The starting design is a nanobody that lies against its target, thioredoxin, with its CDR3 loop and the neighboring framework face. Both the structures and the effects described here come from computation, not from experiment.

Target sequence: MATTRQFSSFSDLLATTDKPLLVDFYADWCGPCRMMAPILEQVKKHLKSEVEVVKIDSERYPQLSSQYHVQALPTLILFHRGREVQRWEGVQPPEVLIDAIRRL

Starting nanobody sequence: EVQLVESGGGLVQAGGSLRLSCAASGSVSGINEMGWYRQAPGKQRVVVASISSGGSTKYSNSVKGRFTISRDNAKNTVYLQMNSLKPEDTAVYYCWLDKNGIKLYWGQGTQVTVSS

Computed backbone of the complex, before any changes:
């Protein structure tokens, strides 16, 4: 089985991070996805070191999108201790994301 | 949830024509824009054409004059008429739609192969 660099790097991130990981699957051509950038900045500003935020370009990494069954954009997936704990499809207000992270 | 199903792909000789269809089902209220993109092996996705609910169309320069997008709002279906096909048009074609400006969906794709 061949593994890609990206595939390997994301698996390593999941295995090694101790804090909540919020992943935003996006594409440059996705209109709604552009609305998530300022929202994620608010989440990072509010939670600072309590969360790791990662954006994944679904065009560059289609294998990851398939692996996590991404069927809409944007898709946000919250991981904690290597496990998916929640996901959202479509644009989300920052309060929803912040509350979910704090309940971990 | 919205499901998109493409059809109409296949093998065709250069200079030929194909008509792609894509039907949306499920929660189909609030569809703003529908369109098509394509992806050739090892290449990035390229948006091909789009059409608004009011019928305004946009095309990439590589397909202008050869491809025509249309939609039937009553059937929640988008079509792509592809004429004067070239080997460079070979790709998987995916339809997509934008629901409420909030969420974008796409289908499984249909293969178009244009032989010389």
């Amino acid at each position: 089985m061949a593994t890609t660099r990206q595939f390997s790097s994301f698996s390593d991130l999941l295995a090694t991070t101790d804090k909540p990981l919020l992943v935003d699957f996006y594409a440059d051509w996705c209109g709604p996805c552009r609305m998530m950038a300022p929202i994620l900045e608010q989440v990072k500003k509010h939670l600072k070191s309590e969360v790791e935020v990662v954006k994944i370009d679904s065009e560059r990494y289609p294998q990851l999108s398939s692996q996590y069954h991404v069927q809409a954009l944007p898709t946000l997936i919250l991981f904690h201790r290597g496990r998916e704990v929640q996901r959202w499809e479509g644009v989300q207000p920052p309060e929803v994301l912040i509350d979910a992270i704090r309940r971990l | 949830e919205v499901q998109l199903v493409e059809s109409g792909g296949g093998l065709v000789q250069a200079g030929g024509s194909l008509r792609l269809s894509c039907a949306a089902s499920g929660s189909v209220s609030g569809i703003n824009e529908m369109g098509w993109y394509r992806q050739a092996p090892g290449k990035q996705r390229v948006v091909v054409a789009s059409i608004s609910s009011g019928g305004s169309t946009k095309y990439s320069n590589s397909v202008k004059g050869r491809f025509t997008i249309s939609r039937d709002n009553a059937k929640n279906t988008v079509y792509l008429q592809m004429n004067s096909l070239k080997p460079e048009d070979t790709a998987v074609y995916y339809c997509w739609l934008d629901k409420n400006g909030i969420k974008l969906y796409w289908g499984q794709g249909t293969q178009v192969t244009v032989s010389s």

Residues are numbered sequentially along each chain, not by an antibody scheme. The binder's Y37, V47, W96 and L104 gather around the target's W29, while its R45 forms a salt bridge with the target's E59. In CDR3, I102 and L104 make backbone-to-backbone hydrogen bonds with the target's V91 and L73, respectively, and K103 pairs with the target's E89. The binder's W106 covers the target loop from V70 to L73. This design is the first reference, and each variant is built on the reference of the moment and compared with it.

The first variant is I102Y/L104I. In the reference, I102 rests on the target's G90 and V91, and L104 on its W29, C30 and P32. In the model, the pair appears to boost binding, and both changes are carried forward. Y102 trades G90 for the target's M35, I104 lies against W29 and P32, and both backbone hydrogen bonds persist. The binder's W106 gains contact with W29, while V47 loses it and the K103 salt bridge disappears. An aromatic ring against methionine is a plausible gain, but neither change can be credited alone.

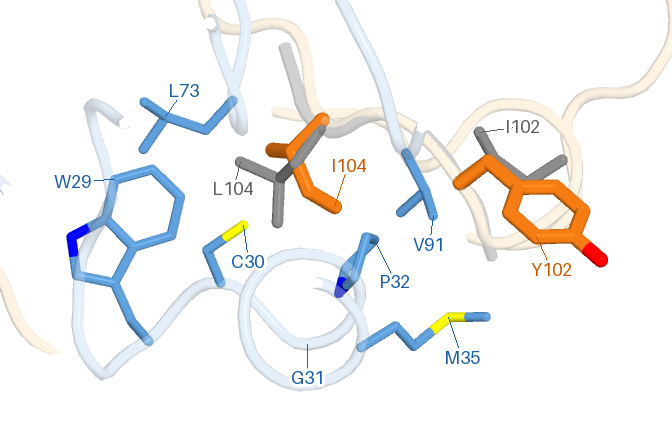
I102Y/L104I with target residues including W29, P32, M35 and V91, showing old side chains in gray, new ones in orange and the target in blue. Here and below, any dashes link polar atoms that lie close in one sampled model; some don't hold up in repeat predictions, and the text doesn't count them.

K103T shortens a lysine that runs along the target's A72, E89 and G90. Against the reference, predicted binding is stronger, and the change is kept. T103 touches only G90, so added contact is not the explanation. With the salt bridge already gone, the flexible lysine may offer little, whereas a β-branched threonine favors the extended backbone that suits the hydrogen bonds on either side.

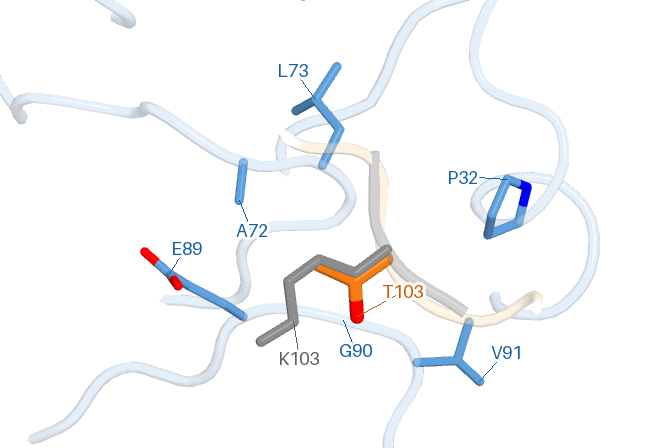
K103T near the target's A72, E89 and G90.

G101I adds a side chain to a CDR3 glycine that only grazes the target's P32 and M35. Introducing it is expected to lower binding sharply. I101 stays just as marginal to those residues. The binder's Y105 gains a hydrogen bond to the target's E89, and the binder's E1 moves away from that like charge, so the contacts do not explain the loss. The loop may need a backbone conformation that glycine adopts easily.

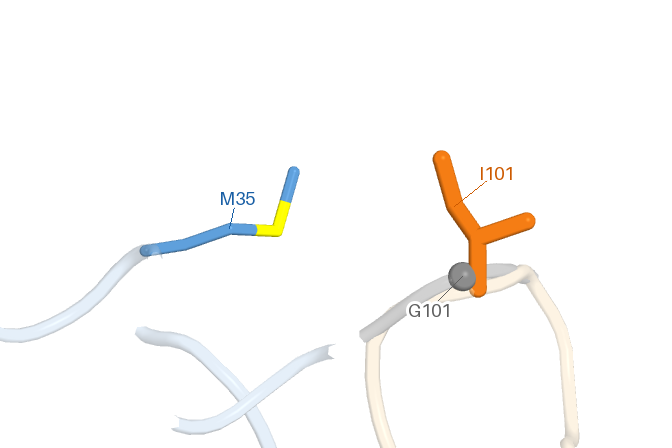
G101I with the target's M35.

I104E puts a carboxylate in place of the isoleucine, which in the current reference sits against the target's C30 and P32 and hydrogen-bonds through its backbone to L73. The I104E form is predicted to perform far worse than the reference. No reliable binding arrangement emerges, so its contacts cannot be described. Burying a charge against this nonpolar patch would probably be costly.

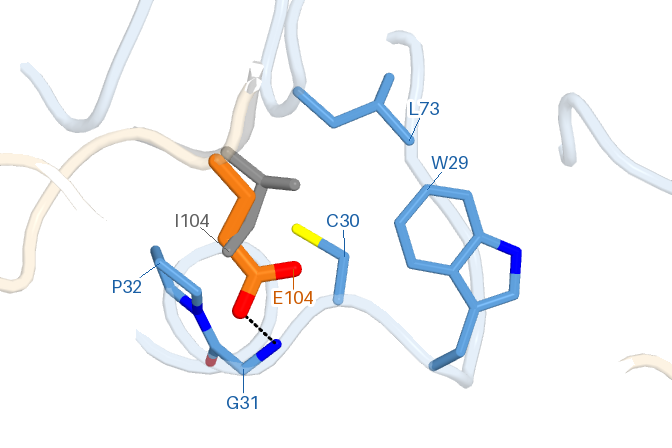
I104E beside the target's W29, C30, P32 and L73.

I104L restores the original leucine at the same site over the target's C30 and P32. Compared with the reference, it is predicted to roughly preserve affinity, and isoleucine stays. L104 keeps those contacts and the bond to L73, and also reaches W29. In this background, either aliphatic isomer seems to fill the space adequately.

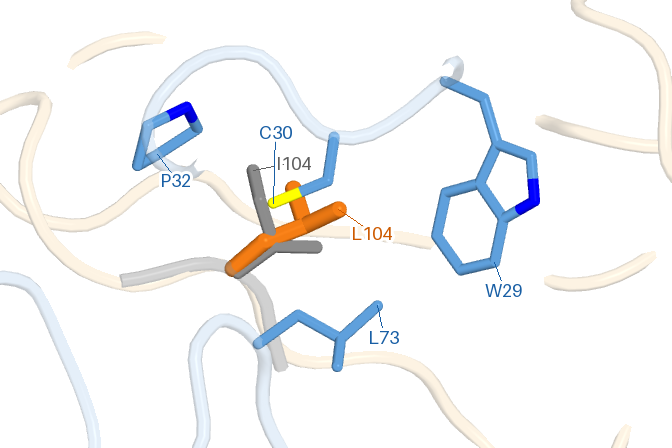
I104L with the target's W29, C30, P32 and L73.

D98N removes the charge from a CDR3 residue that now only brushes the target's P32. The change appears to boost binding in the calculations and joins the reference. N98 remains at the edge of P32, but the binder's Y105 gains a hydrogen bond to the target's E89, and the binder's E1 no longer lies close to that glutamate. The same shifts accompany G101I, so they cannot be the whole reason. The neutral amide may support the loop better than the carboxylate does.

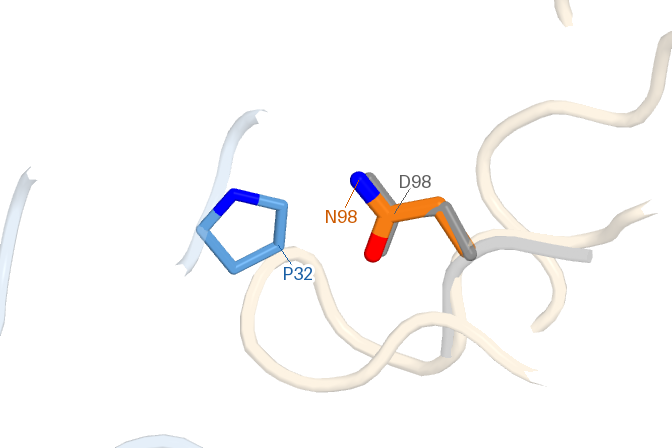
D98N next to the target's P32.

G101L places a leucine at the glycine that skirts the target's P32 and M35. Relative to the reference, modelled binding is much weaker. L101 makes no firmer contact with either residue. Since leucine lacks the β-branch of isoleucine, branching next to the backbone is unlikely to be the only problem here.

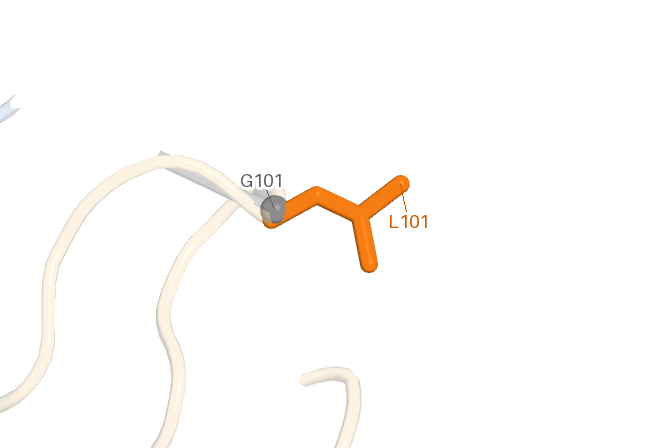
G101L, with no target residue near enough to be drawn.

I104F exchanges the isoleucine on the target's C30 and P32 for an aromatic ring. Introducing it is expected to lower binding greatly. The model finds no dependable placement for the binder. Phenylalanine is nonpolar, so the likely difficulty is the size and shape of a rigid ring where the two backbones must approach closely.

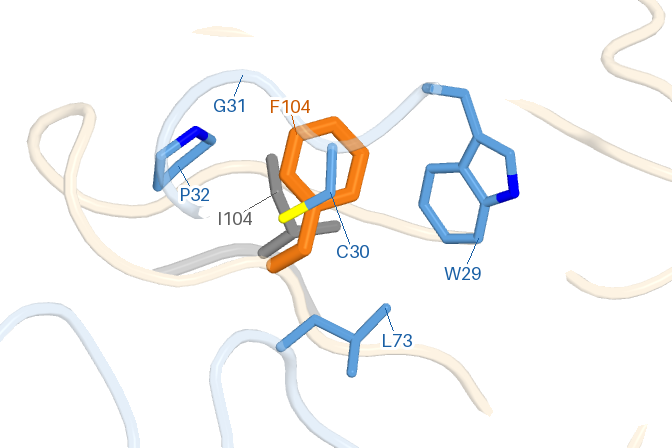
I104F among the target's W29, C30, P32 and L73.

N98S shortens the asparagine at the fringe of the target's P32. The N98S form is computed to perform far worse than the reference. S98 has no consistent contact with the target. The binder's T103 loses a contact that it makes with the target's E89 in the reference, and the binder's E1 again approaches that like charge. Neutrality at position 98 is thus not enough, and the length or hydrogen bonding of the amide may help hold CDR3 in shape.

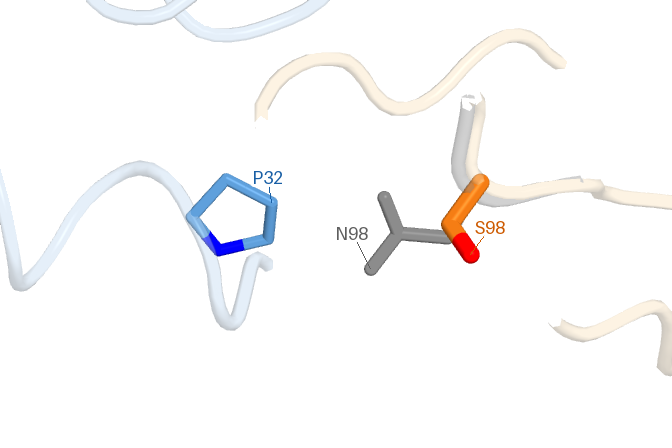
N98S with the target's P32.

I104Y sets a phenol where isoleucine meets the target's C30 and P32. Compared with the reference, it is predicted to reduce affinity severely. As with phenylalanine, the complex cannot be modelled with confidence. The added hydroxyl offers no rescue, consistent with a site poorly shaped for a ring.

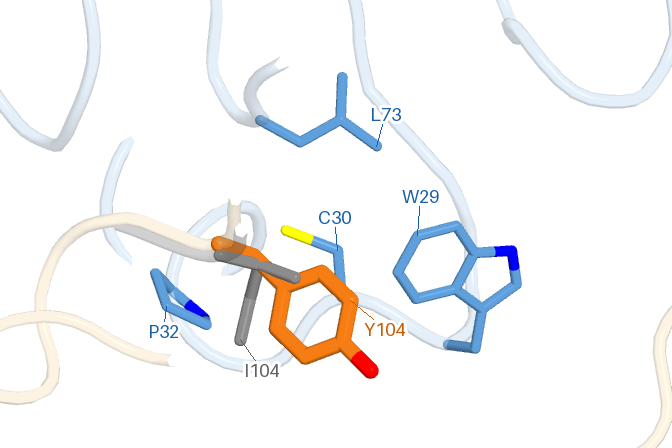
I104Y beside the target's W29, C30, P32 and L73.

G101F brings an aromatic side chain to the glycine bordering the target's P32 and M35. In the model, it appears to compromise binding heavily. Even this large residue only skims the pair. Isoleucine, leucine and phenylalanine all seem to give up the conformational freedom of glycine without gaining useful packing.

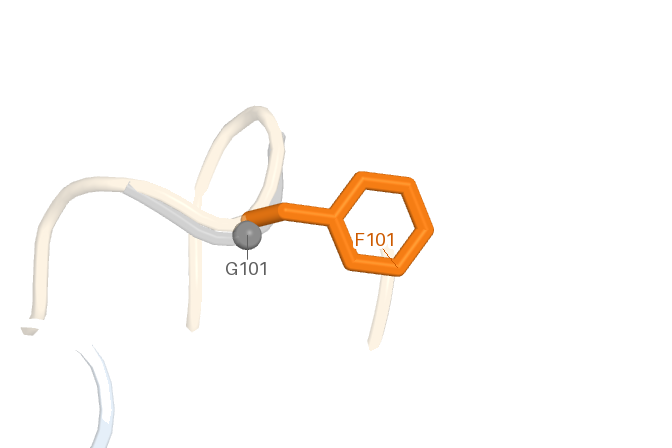
G101F, with no target residue within drawing range.

Y105S removes a CDR3 ring that leans on the target's A72 and whose hydroxyl hydrogen-bonds to its E89. Against the reference, predicted binding is much weaker. S105 makes only glancing contact with Q71 and A72, and the binder's T103 also loses touch with E89. Serine keeps a hydroxyl but is probably too short to deliver it to the glutamate, and it has no ring to cover the alanine.

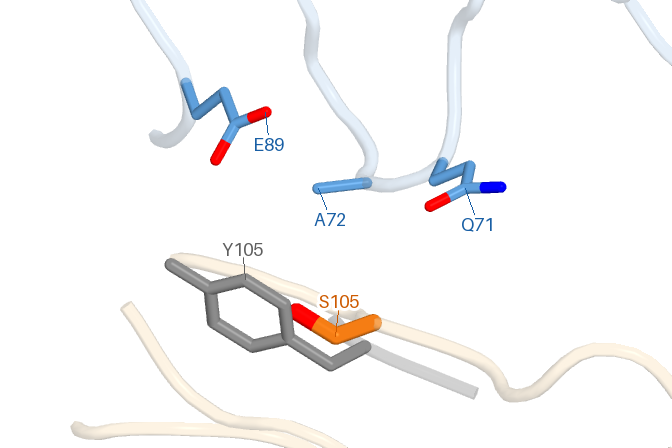
Y105S with the target's Q71, A72 and E89.

Y102F deletes the hydroxyl from the tyrosine lying on the target's M35 and V91. Introducing it is expected to leave binding essentially intact, and the reference keeps tyrosine. F102 retains both contacts and the backbone hydrogen bond to V91. The ring therefore seems to do the work, with little help from the hydroxyl.

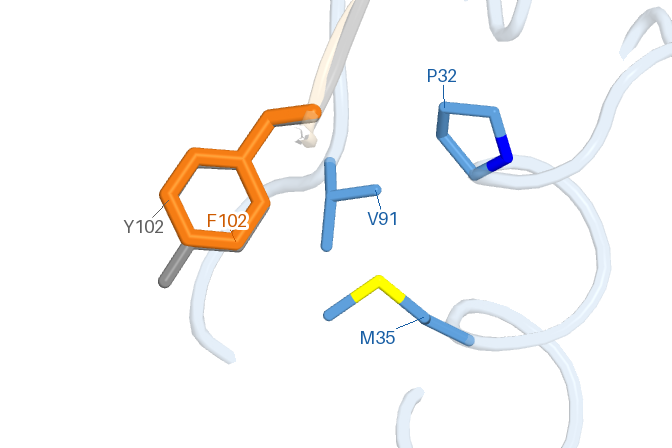
Y102F against the target's P32, M35 and V91.

I104T substitutes a smaller, more polar β-branched residue for the isoleucine on the target's C30 and P32. The I104T form is predicted to perform worse than the reference. T104 keeps the backbone bond to L73 but touches W29 in place of C30 and P32, and the binder's T103 and Y105 both lose their hold on the target's E89. Branching alone apparently cannot replace the nonpolar bulk of isoleucine.

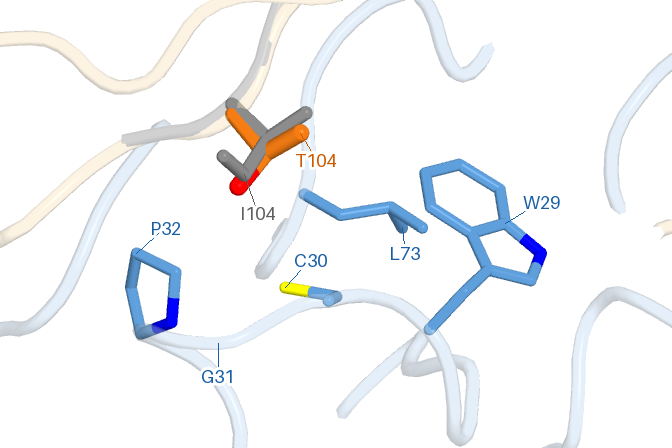
I104T with the target's W29, C30, P32 and L73.

N32V alters a residue in the binder's CDR1 that has no lasting contact with the target. Compared with the reference, it is predicted to enhance affinity, and it is carried forward. V32 also stays clear of the target, so the contacts do not account for the gain. An indirect effect on the nanobody's own loops is possible.

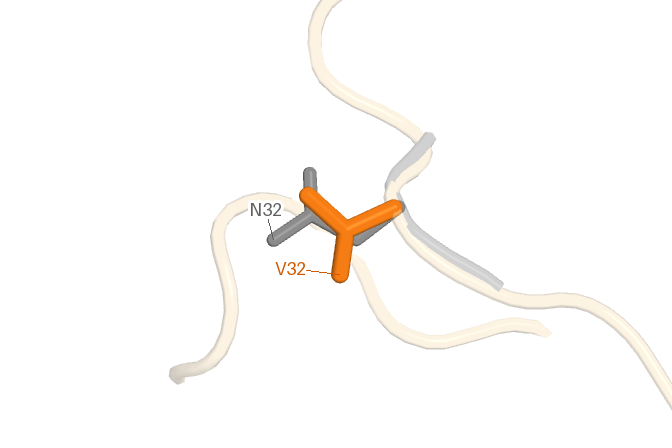
N32V, with no target residue close enough to be shown.

Y102I/I104F moves the aromatic ring along CDR3, replacing the tyrosine on the target's M35 and V91 and the isoleucine on its C30 and P32. In the calculations, the pair appears to compromise binding severely. Both backbone hydrogen bonds survive, but I102 no longer reaches M35, and F104 lies against W29 and L73 in place of C30 and P32. The binder's E1 also comes close to the target's E89. The result agrees with that of I104F alone, though the share due to Y102I cannot be separated.

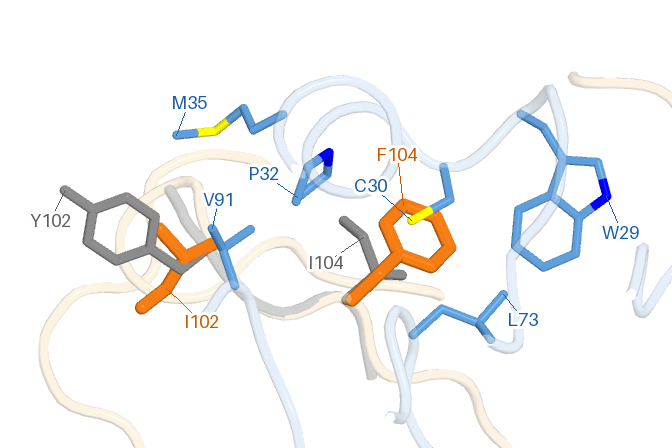
Y102I/I104F with target residues including W29, M35, L73 and V91.

I104L is made again, now in a reference containing N98 and V32, where isoleucine still contacts the target's C30 and P32. Against this reference, modelled binding is weaker, and isoleucine is retained. L104 touches W29 and C30 and keeps the bond to L73, but misses P32. The binder's R45 gains contact with the target's E59, while its Y37 loses a hydrogen bond to the backbone of W29. The earlier tie between the isomers thus seems to depend on the surrounding sequence.

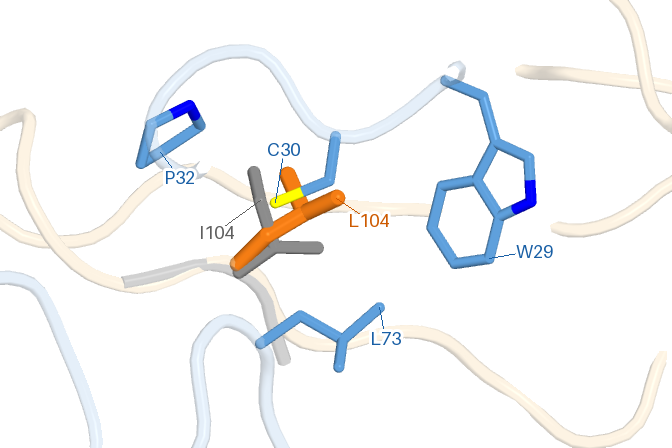
I104L in the newer background, with the target's W29, C30, P32 and L73.

The best design overall is N32V/D98N/I102Y/K103T/L104I. It is predicted to bind far better than the starting design, and its interface is modelled with confidence.

Final nanobody sequence: EVQLVESGGGLVQAGGSLRLSCAASGSVSGIVEMGWYRQAPGKQRVVVASISSGGSTKYSNSVKGRFTISRDNAKNTVYLQMNSLKPEDTAVYYCWLNKNGYTIYWGQGTQVTVSS

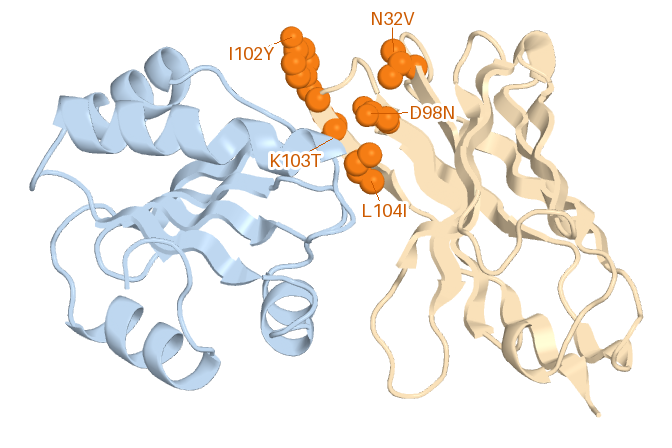
The whole final complex, with the target in pale blue, the binder in pale orange and the side chains that differ from the start as orange spheres.

The predictions favor a binder whose residues 102 to 106 lie along the target, anchored by backbone hydrogen bonds to its V91 and L73. Position 102 suits an aromatic ring, tyrosine or phenylalanine, over the target's M35 and V91, and position 103 does better with threonine than lysine beside E89 and G90. Position 104 needs a medium-sized aliphatic side chain against C30 and P32, with isoleucine the most dependable. Tyrosine at 105 spans the target's A72 and E89. The binder's Y37, R45 and W106 surround the target's W29, with W106 also covering Q71 to L73, although these framework positions are untested.

Where direct contact is slight or absent, the predictions favor asparagine at binder position 98, glycine at 101 and valine at 32. They disfavor glutamate, threonine or an aromatic ring at 104, bulky nonpolar side chains at 101, and serine at 98 or 105.